# Shaping a minibinder against an Arthrobacter HPt domain

The target is an HPt domain-containing protein from an unclassified Arthrobacter.

Target sequence: MVLRVTRTGPAKPSSTLRRNAAPILDESLPVLDPAPLAVLADDAGDTAAQRFLAEYLDLLPSRVSKVIGSLTSSDVGASRDAVVSLMATSAMAGAVRMEHYCRQLEDRLADRRLPDAAAVLVEMSKTSRLILREGGRVHSETAEPGRAAAAEDLASAAAPAAMP

Starting binder sequence: MSSEELRRLLRFLELLAEIAEEIAENGGNLRAFERNYRAYEAESRDTSDLSPEDRRIVRRLRRRLDRRFRRAYRRLRRRLRRR

A model of the two together, with the target as the first chain:
Amino acid sequence: MVLRVTRTGPAKPSSTLRRNAAPILDESLPVLDPAPLAVLADDAGDTAAQRFLAEYLDLLPSRVSKVIGSLTSSDVGASRDAVVSLMATSAMAGAVRMEHYCRQLEDRLADRRLPDAAAVLVEMSKTSRLILREGGRVHSETAEPGRAAAAEDLASAAAPAAMP
Amino acid sequence: MSSEELRRLLRFLELLAEIAEEIAENGGNLRAFERNYRAYEAESRDTSDLSPEDRRIVRRLRRRLDRRFRRAYRRLRRRLRRR
Repeated sequence: MVLRVTRTGPAKPSSTLRRNAAPILDESLPVLDPAPLAVLADDAGDTAAQRFLAEYLDLLPSRVSKVIGSLTSSDVGASRDAVVSLMATSAMAGAVRMEHYCRQLEDRLADRRLPDAAAVLVEMSKTSRLILREGGRVHSETAEPGRAAAAEDLASAAAPAAMP
Repeated sequence: MSSEELRRLLRFLELLAEIAEEIAENGGNLRAFERNYRAYEAESRDTSDLSPEDRRIVRRLRRRLDRRFRRAYRRLRRRLRRR
């Protein structure tokens, strides 16, 4: 009964904060779909597409942190903004697994359901690690195939020091 | 937002403006790209953690990037009128 006891809380009919299970990452989707970047390369050139991917990979950890921070603060508006931003960029980079997860989050937030931040972090970390790994390979292969091994070594060594 | 995080965001916005100029020259579709730009530009307005001097620098850079993006859009509209 008393589970309506959020009482000392419920001020608005549709604004009642609802606890909600976090979405589960759909691992049947590819981590990266090459088509969106190919379209970007057709529209703006190979160099522009390669730079966009590199910057997406560079921003990705901080974008995930932004989503988690806003969820932890229970700020629905900030959470929706952060999720929409990550969703839009992921779609353009071809990170369809992350894009789909962001859509699931946005749907819950639009319905004023607040998923558990720790659970969201677990799910987002799974695909963001794969995005960084697969995206790094794609970037190396499209930029200079003969230098792919050297670039991978540098990226591994530089990421912890450069990103902090 | 930390100052390092904001610098990364502004670098990304600069890249988006550069790409928008290329798309506009080629007659491509800027609509999806604009959505990306607007989402991140809105977040770049959070300068509450910066010194007043750094806030001015960031504001000036942001205005410059926004002018570049608007110019790309105007170029595209002129191109579409000519067919």

All structures and effects described here come from a prediction model, not from measurement, and real binding may differ.

## Two binder helices against the target

The first design is R8K+N36I+D54Q. In the starting binder, R8 on helix 1 forms a salt bridge with target D58, N36 on helix 2 touches target A88 and hydrogen bonds to T89, and D54 has no lasting target contact. The predicted effect is strongly positive, and this becomes the parent sequence, on which further substitutions are made.

K8 keeps the bridge and lies against target D58 and L59, while I36 meets target M92. The binder also shifts, bringing its A32, A42 and D46 to target D43, V84 and K66, respectively. Hydrophobic contact may favor this new seating, but no single substitution can take the credit.

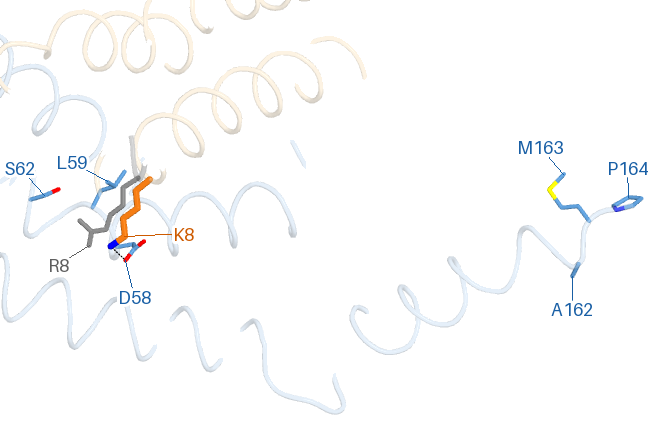
R8K, with the old side chain in gray, the new in orange, and target residues including D58, L59 and S62 in blue. Dashes in these pictures mark polar contacts in a single prediction; the description keeps to bonds found in a majority of the models.

L15F+R59A changes a leucine resting against target R51 and E55, plus a helix 3 arginine with no steady target partner. The pair is predicted to be tolerated, without gain, so the parent stays. F15 also reaches target A48 and F52, but the pose moves and binder R11 loses its salt bridges, so gains and losses may cancel.

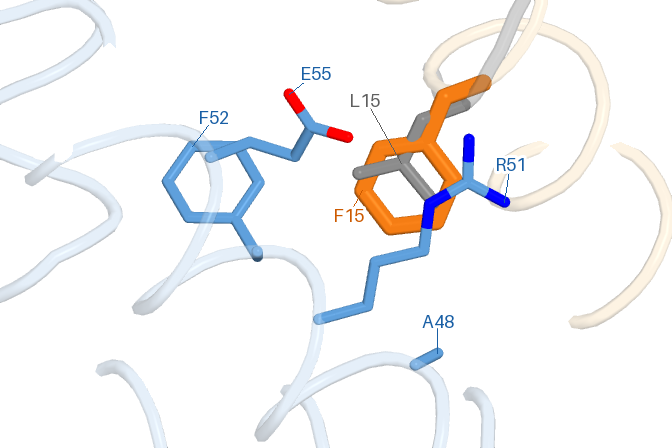
L15F beside target A48, R51, F52 and E55.

Next comes F12I+A32G+A39D. Binder F12 nestles among target F52, E55, L59 and T89, A32 touches target D43, and A39 grazes target A88 and M92. This design is predicted to bind much worse. In a shifted pose, I12 misses target F52 and T89, G32 loses contact, and D39 meets target S85. Losing the aromatic ring is a plausible cause, though glycine may also weaken helix 2.

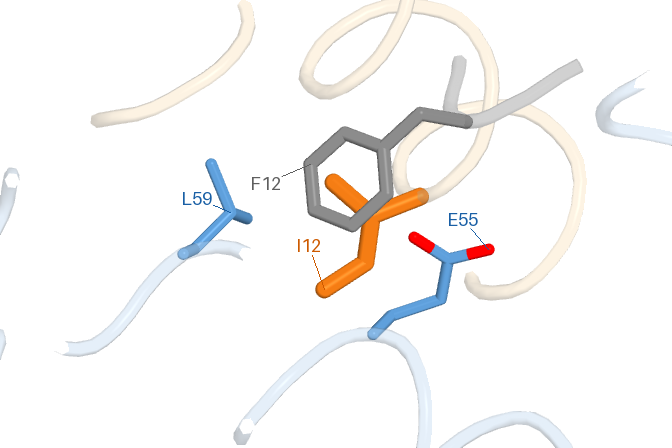
F12I with target E55 and L59, the old binder overlaid on the new pose.

E5N replaces a glutamate that only brushes target S62. The predicted effect is neutral. N5 makes no lasting contact, suggesting little is at stake here.

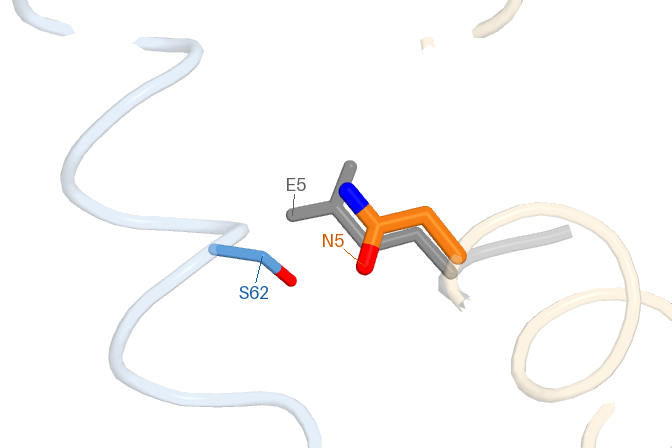
E5N near target S62.

## The end of helix 2 and its loop

A42N alters an alanine lying against target V84 and S85. By the score, it is level with the parent sequence. The larger, polar asparagine only skims those residues and target A88, apparently adding nothing useful.

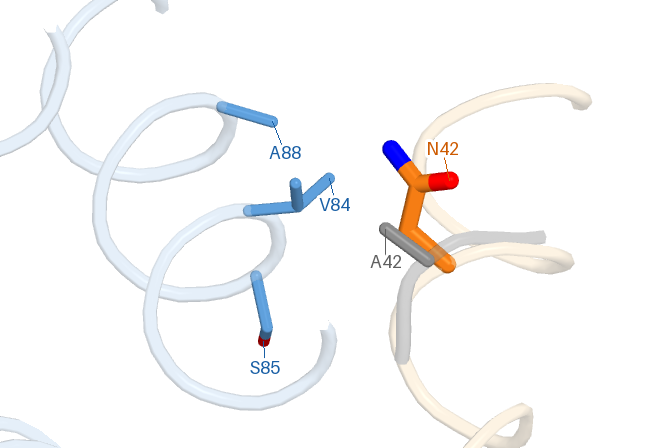
A42N with target V84, S85 and A88.

In the loop, S48R replaces a serine in faint contact with target A78. Affinity is expected to stay about the same. R48 bridges to target D75 and lies along G77 and A78, but these new contacts bring no evident benefit.

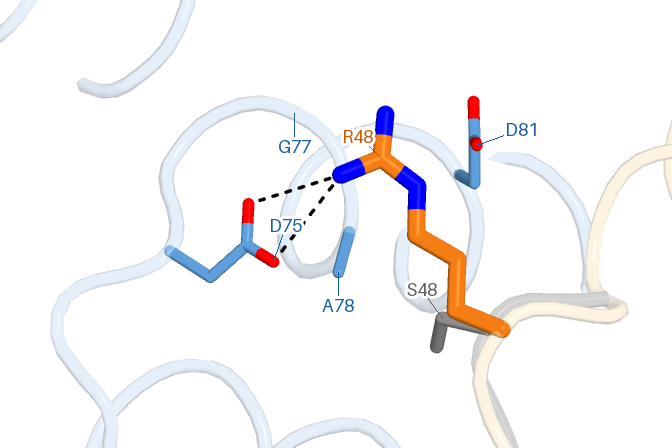
S48R with target D75, G77, A78 and D81.

## Around target R51, E55 and D43

K8R+L15R changes the lysine paired with target D58 and the leucine against target R51 and E55. The combination is predicted to be damaging. R8 stays in contact but lacks the salt bridge. R15 pairs with target E55 while placing its positive charge near target R51, and the bridges from binder R11 to E55 and binder E18 to R51 disappear. The added charge may disrupt an existing network.

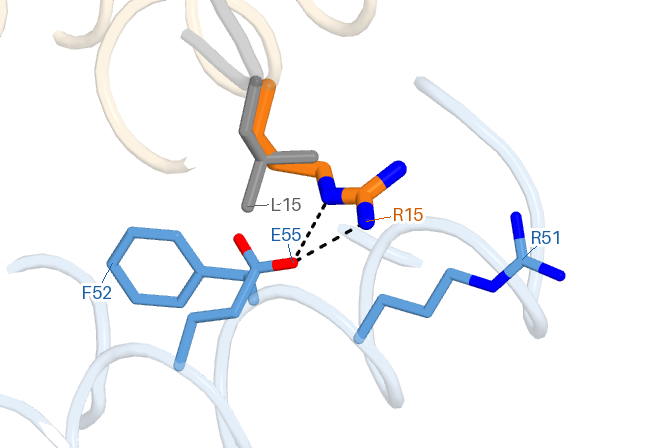
L15R among target R51, F52 and E55.

In I23D+R35V+I36V, the original I23 touches target D43, while R35 and I36 both lean on target M92. R35 also hydrogen bonds to the backbone of target A91. The design is expected to reduce affinity sharply. Both valines still reach M92, but the hydrogen bond is gone and D23 sits close to target D43. Repulsion between these acids is a likely contributor.

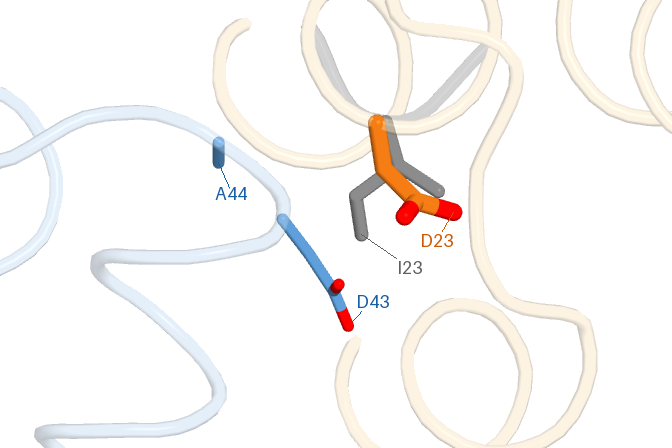
I23D next to target D43 and A44.

R11H+L15I+E18Y replaces the arginine bridging to target E55 and D58, the leucine on target R51 and E55, and the glutamate bridging to R51. It is far inferior by the score. H11 hydrogen bonds to E55, I15 touches only R51, and Y18 moves to target A48. Lost charge pairing and poorer packing could both matter.

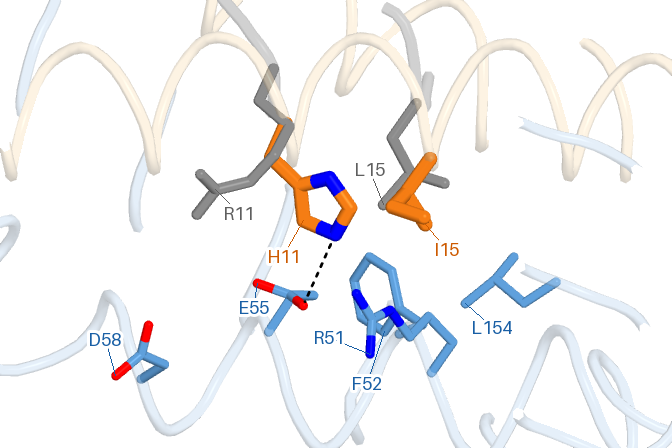
R11H+L15I with target residues including R51, F52, E55 and D58.

L15I+R45K+S48H changes that same leucine, along with residues that graze target D81 and A78. The predicted effect is negative. I15 retains target R51 and E55, K45 still skims D81, and H48 gains a hydrogen bond to D81, so the contacts do not explain the decline. One possibility is that isoleucine, branched close to the backbone, suits this helix less well than leucine.

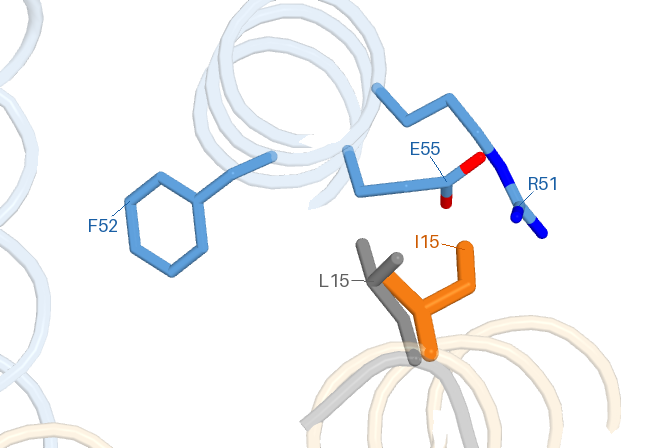
L15I facing target R51, F52 and E55.

## Helix 1 and the loop beside target K66

L16V+D46P shortens a leucine touching target F52 and replaces a well-connected aspartate. Binder D46 holds target K66 through a salt bridge and a backbone hydrogen bond, and rests on target D81, A82 and S85. The pair is predicted to be tolerated but is not carried forward. V16 still reaches F52, while P46 has no stable contact, suggesting that the aspartate matters less than its connections imply.

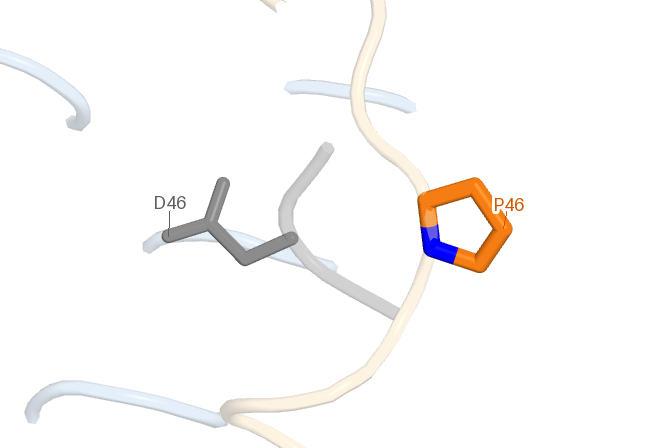
D46P, with the old binder overlaid on the new pose and no target residue close enough to draw.

R11N+D49E alters the arginine paired with target E55 and D58 and the aspartate paired with target K66. This design is predicted to bind worse. N11 lets go of the target, and E49 touches K66 without a salt bridge. The longer acid may place its charge poorly, though the two substitutions cannot be separated here.

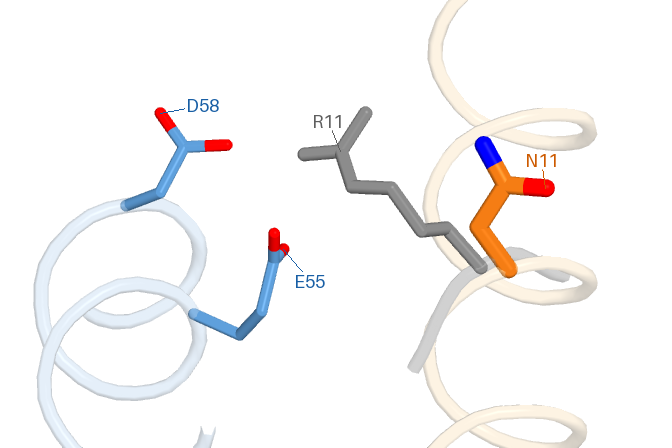
R11N with target E55 and D58.

## The turn facing target D43 and A44

N26R replaces an asparagine at the end of helix 1 that lightly touches target D43. The substitution is predicted to be advantageous and joins the parent sequence. R26 lies against target A44, and binder N29 gains a backbone hydrogen bond to D43. No salt bridge appears, so the benefit probably comes from the long side chain helping to seat the turn.

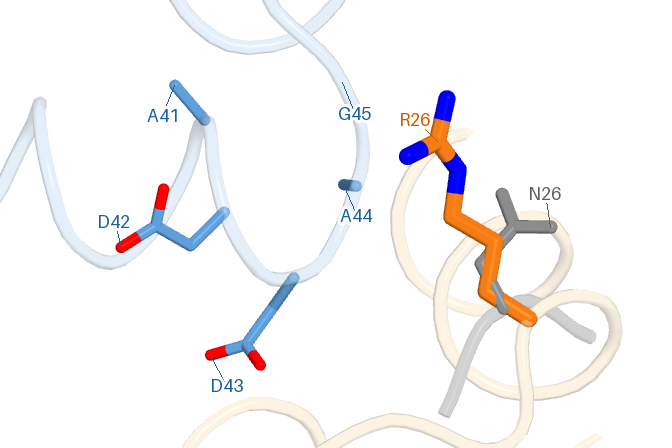
N26R beside the target stretch from A41 to G45.

A32T+D46N changes the alanine against target D43 and the aspartate bridging to target K66. It is expected to enhance affinity, and both substitutions are kept. T32 hydrogen bonds to D43 and touches target L40, which binder I36 now reaches too. N46 gives up the salt bridge but keeps the backbone bond to K66. Threonine's hydroxyl and methyl groups seem well matched to an acid beside a leucine, although either substitution could supply the gain.

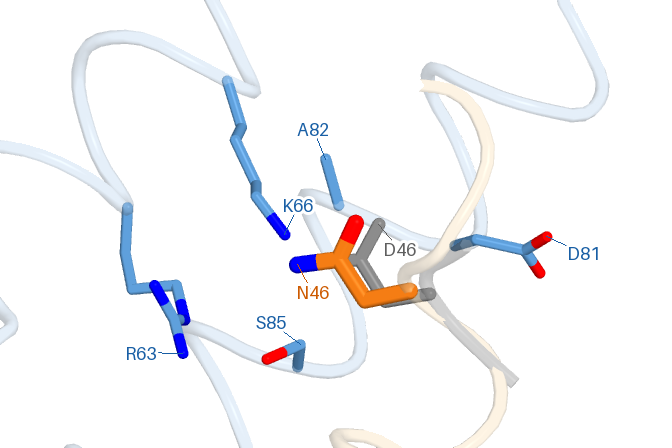
D46N among target R63, K66, D81, A82 and S85.

E25R reverses the charge of a binder residue with no lasting target contact. Predicted binding is essentially unchanged. R25 finds no partner either, which probably explains the indifference.

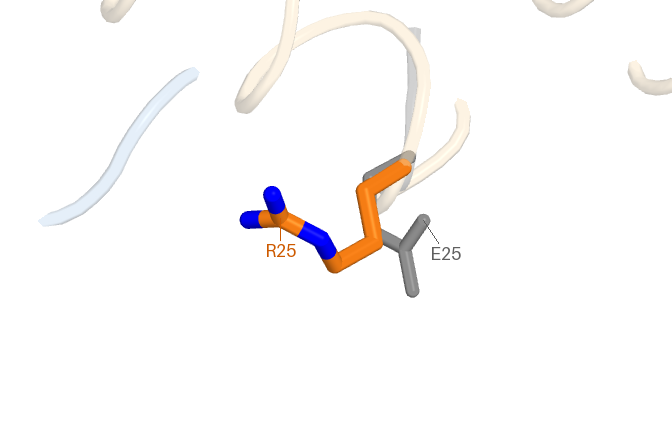
E25R, with no target residue near enough to draw.

## Across the helical face

I36V+E43G trims the isoleucine touching target L40 and M92, and removes a glutamate that bridges to target R63 and hydrogen bonds to S85. The design ties with the parent sequence by the score. V36 keeps only M92 and G43 scarcely reaches S85, but new contacts from binder F12 to R63 and binder A39 to target A88 may compensate. This hints that I36V was not the main problem in I23D+R35V+I36V.

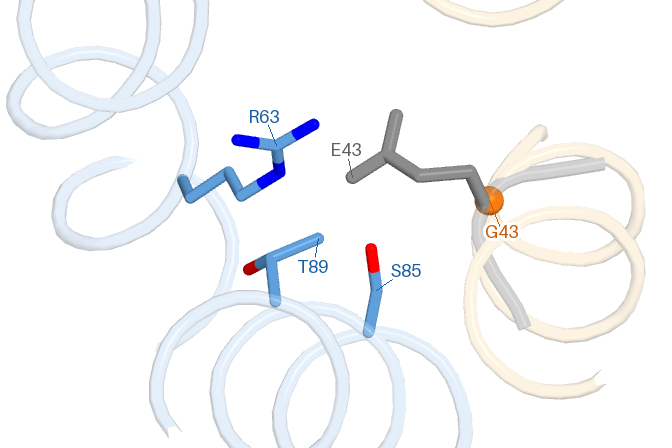
E43G with target R63, S85 and T89.

I36M puts a flexible side chain in place of the same isoleucine on target L40 and M92. It is predicted to be tolerated, with no advantage. M36 holds L40 but not M92, the reverse of valine, so several hydrophobic shapes appear to serve here.

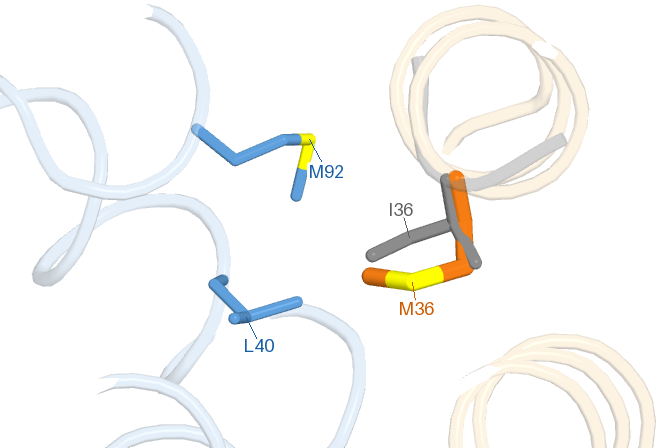
I36M with target L40 and M92.

R11G+G28Y+R38Y removes the arginine bridging to target E55 and D58, and replaces residues that skim target D43 and A88. The net predicted effect is neutral, and the parent stands. Neither G11 nor Y28 holds the target, while Y38 settles on A88. Either the R11 bridges are dispensable or the other substitutions offset their loss.

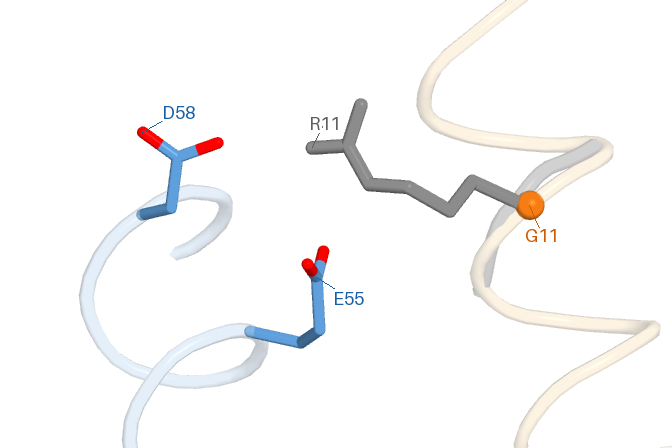
R11G opposite target E55 and D58.

## The whole interface

The best design carries R8K+N26R+A32T+N36I+D46N+D54Q. It is predicted to bind far better than the starting binder, with a confidently modelled interface.

Final binder sequence: MSSEELRKLLRFLELLAEIAEEIAERGGNLRTFERIYRAYEAESRNTSDLSPEQRRIVRRLRRRLDRRFRRAYRRLRRRLRRR

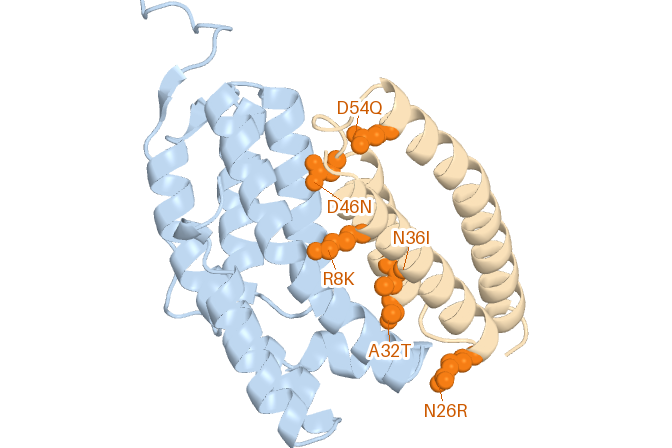
The final complex, with the target in pale blue, the binder in pale orange, and side chains that differ from the start as orange spheres.

On binder helix 1, the predictions favor a hydrophobic center bordered by complementary charges. That means an aromatic F12 against target F52 and L59, leucine or phenylalanine at 15, and leucine or valine at 16, with K8 facing target D58 and E18 facing target R51. Around the turn and helix 2, they favor arginine at 26 against target A44, threonine at 32 between target L40 and D43, and a hydrophobic residue at 36 near target L40 or M92. Among the gains, only N26R is isolated from other substitutions.

Salt bridges appear uneven in value: those of binder R11, E43 and D46 can each be lost in some combination without predicted cost. The substitutions to avoid, all judged in combination, are an acid at 23 beside target D43, arginine or isoleucine at 15, and loss of the ring at 12. Binder E18, R35 and D49 are also best retained, since every design replacing one is predicted to bind worse.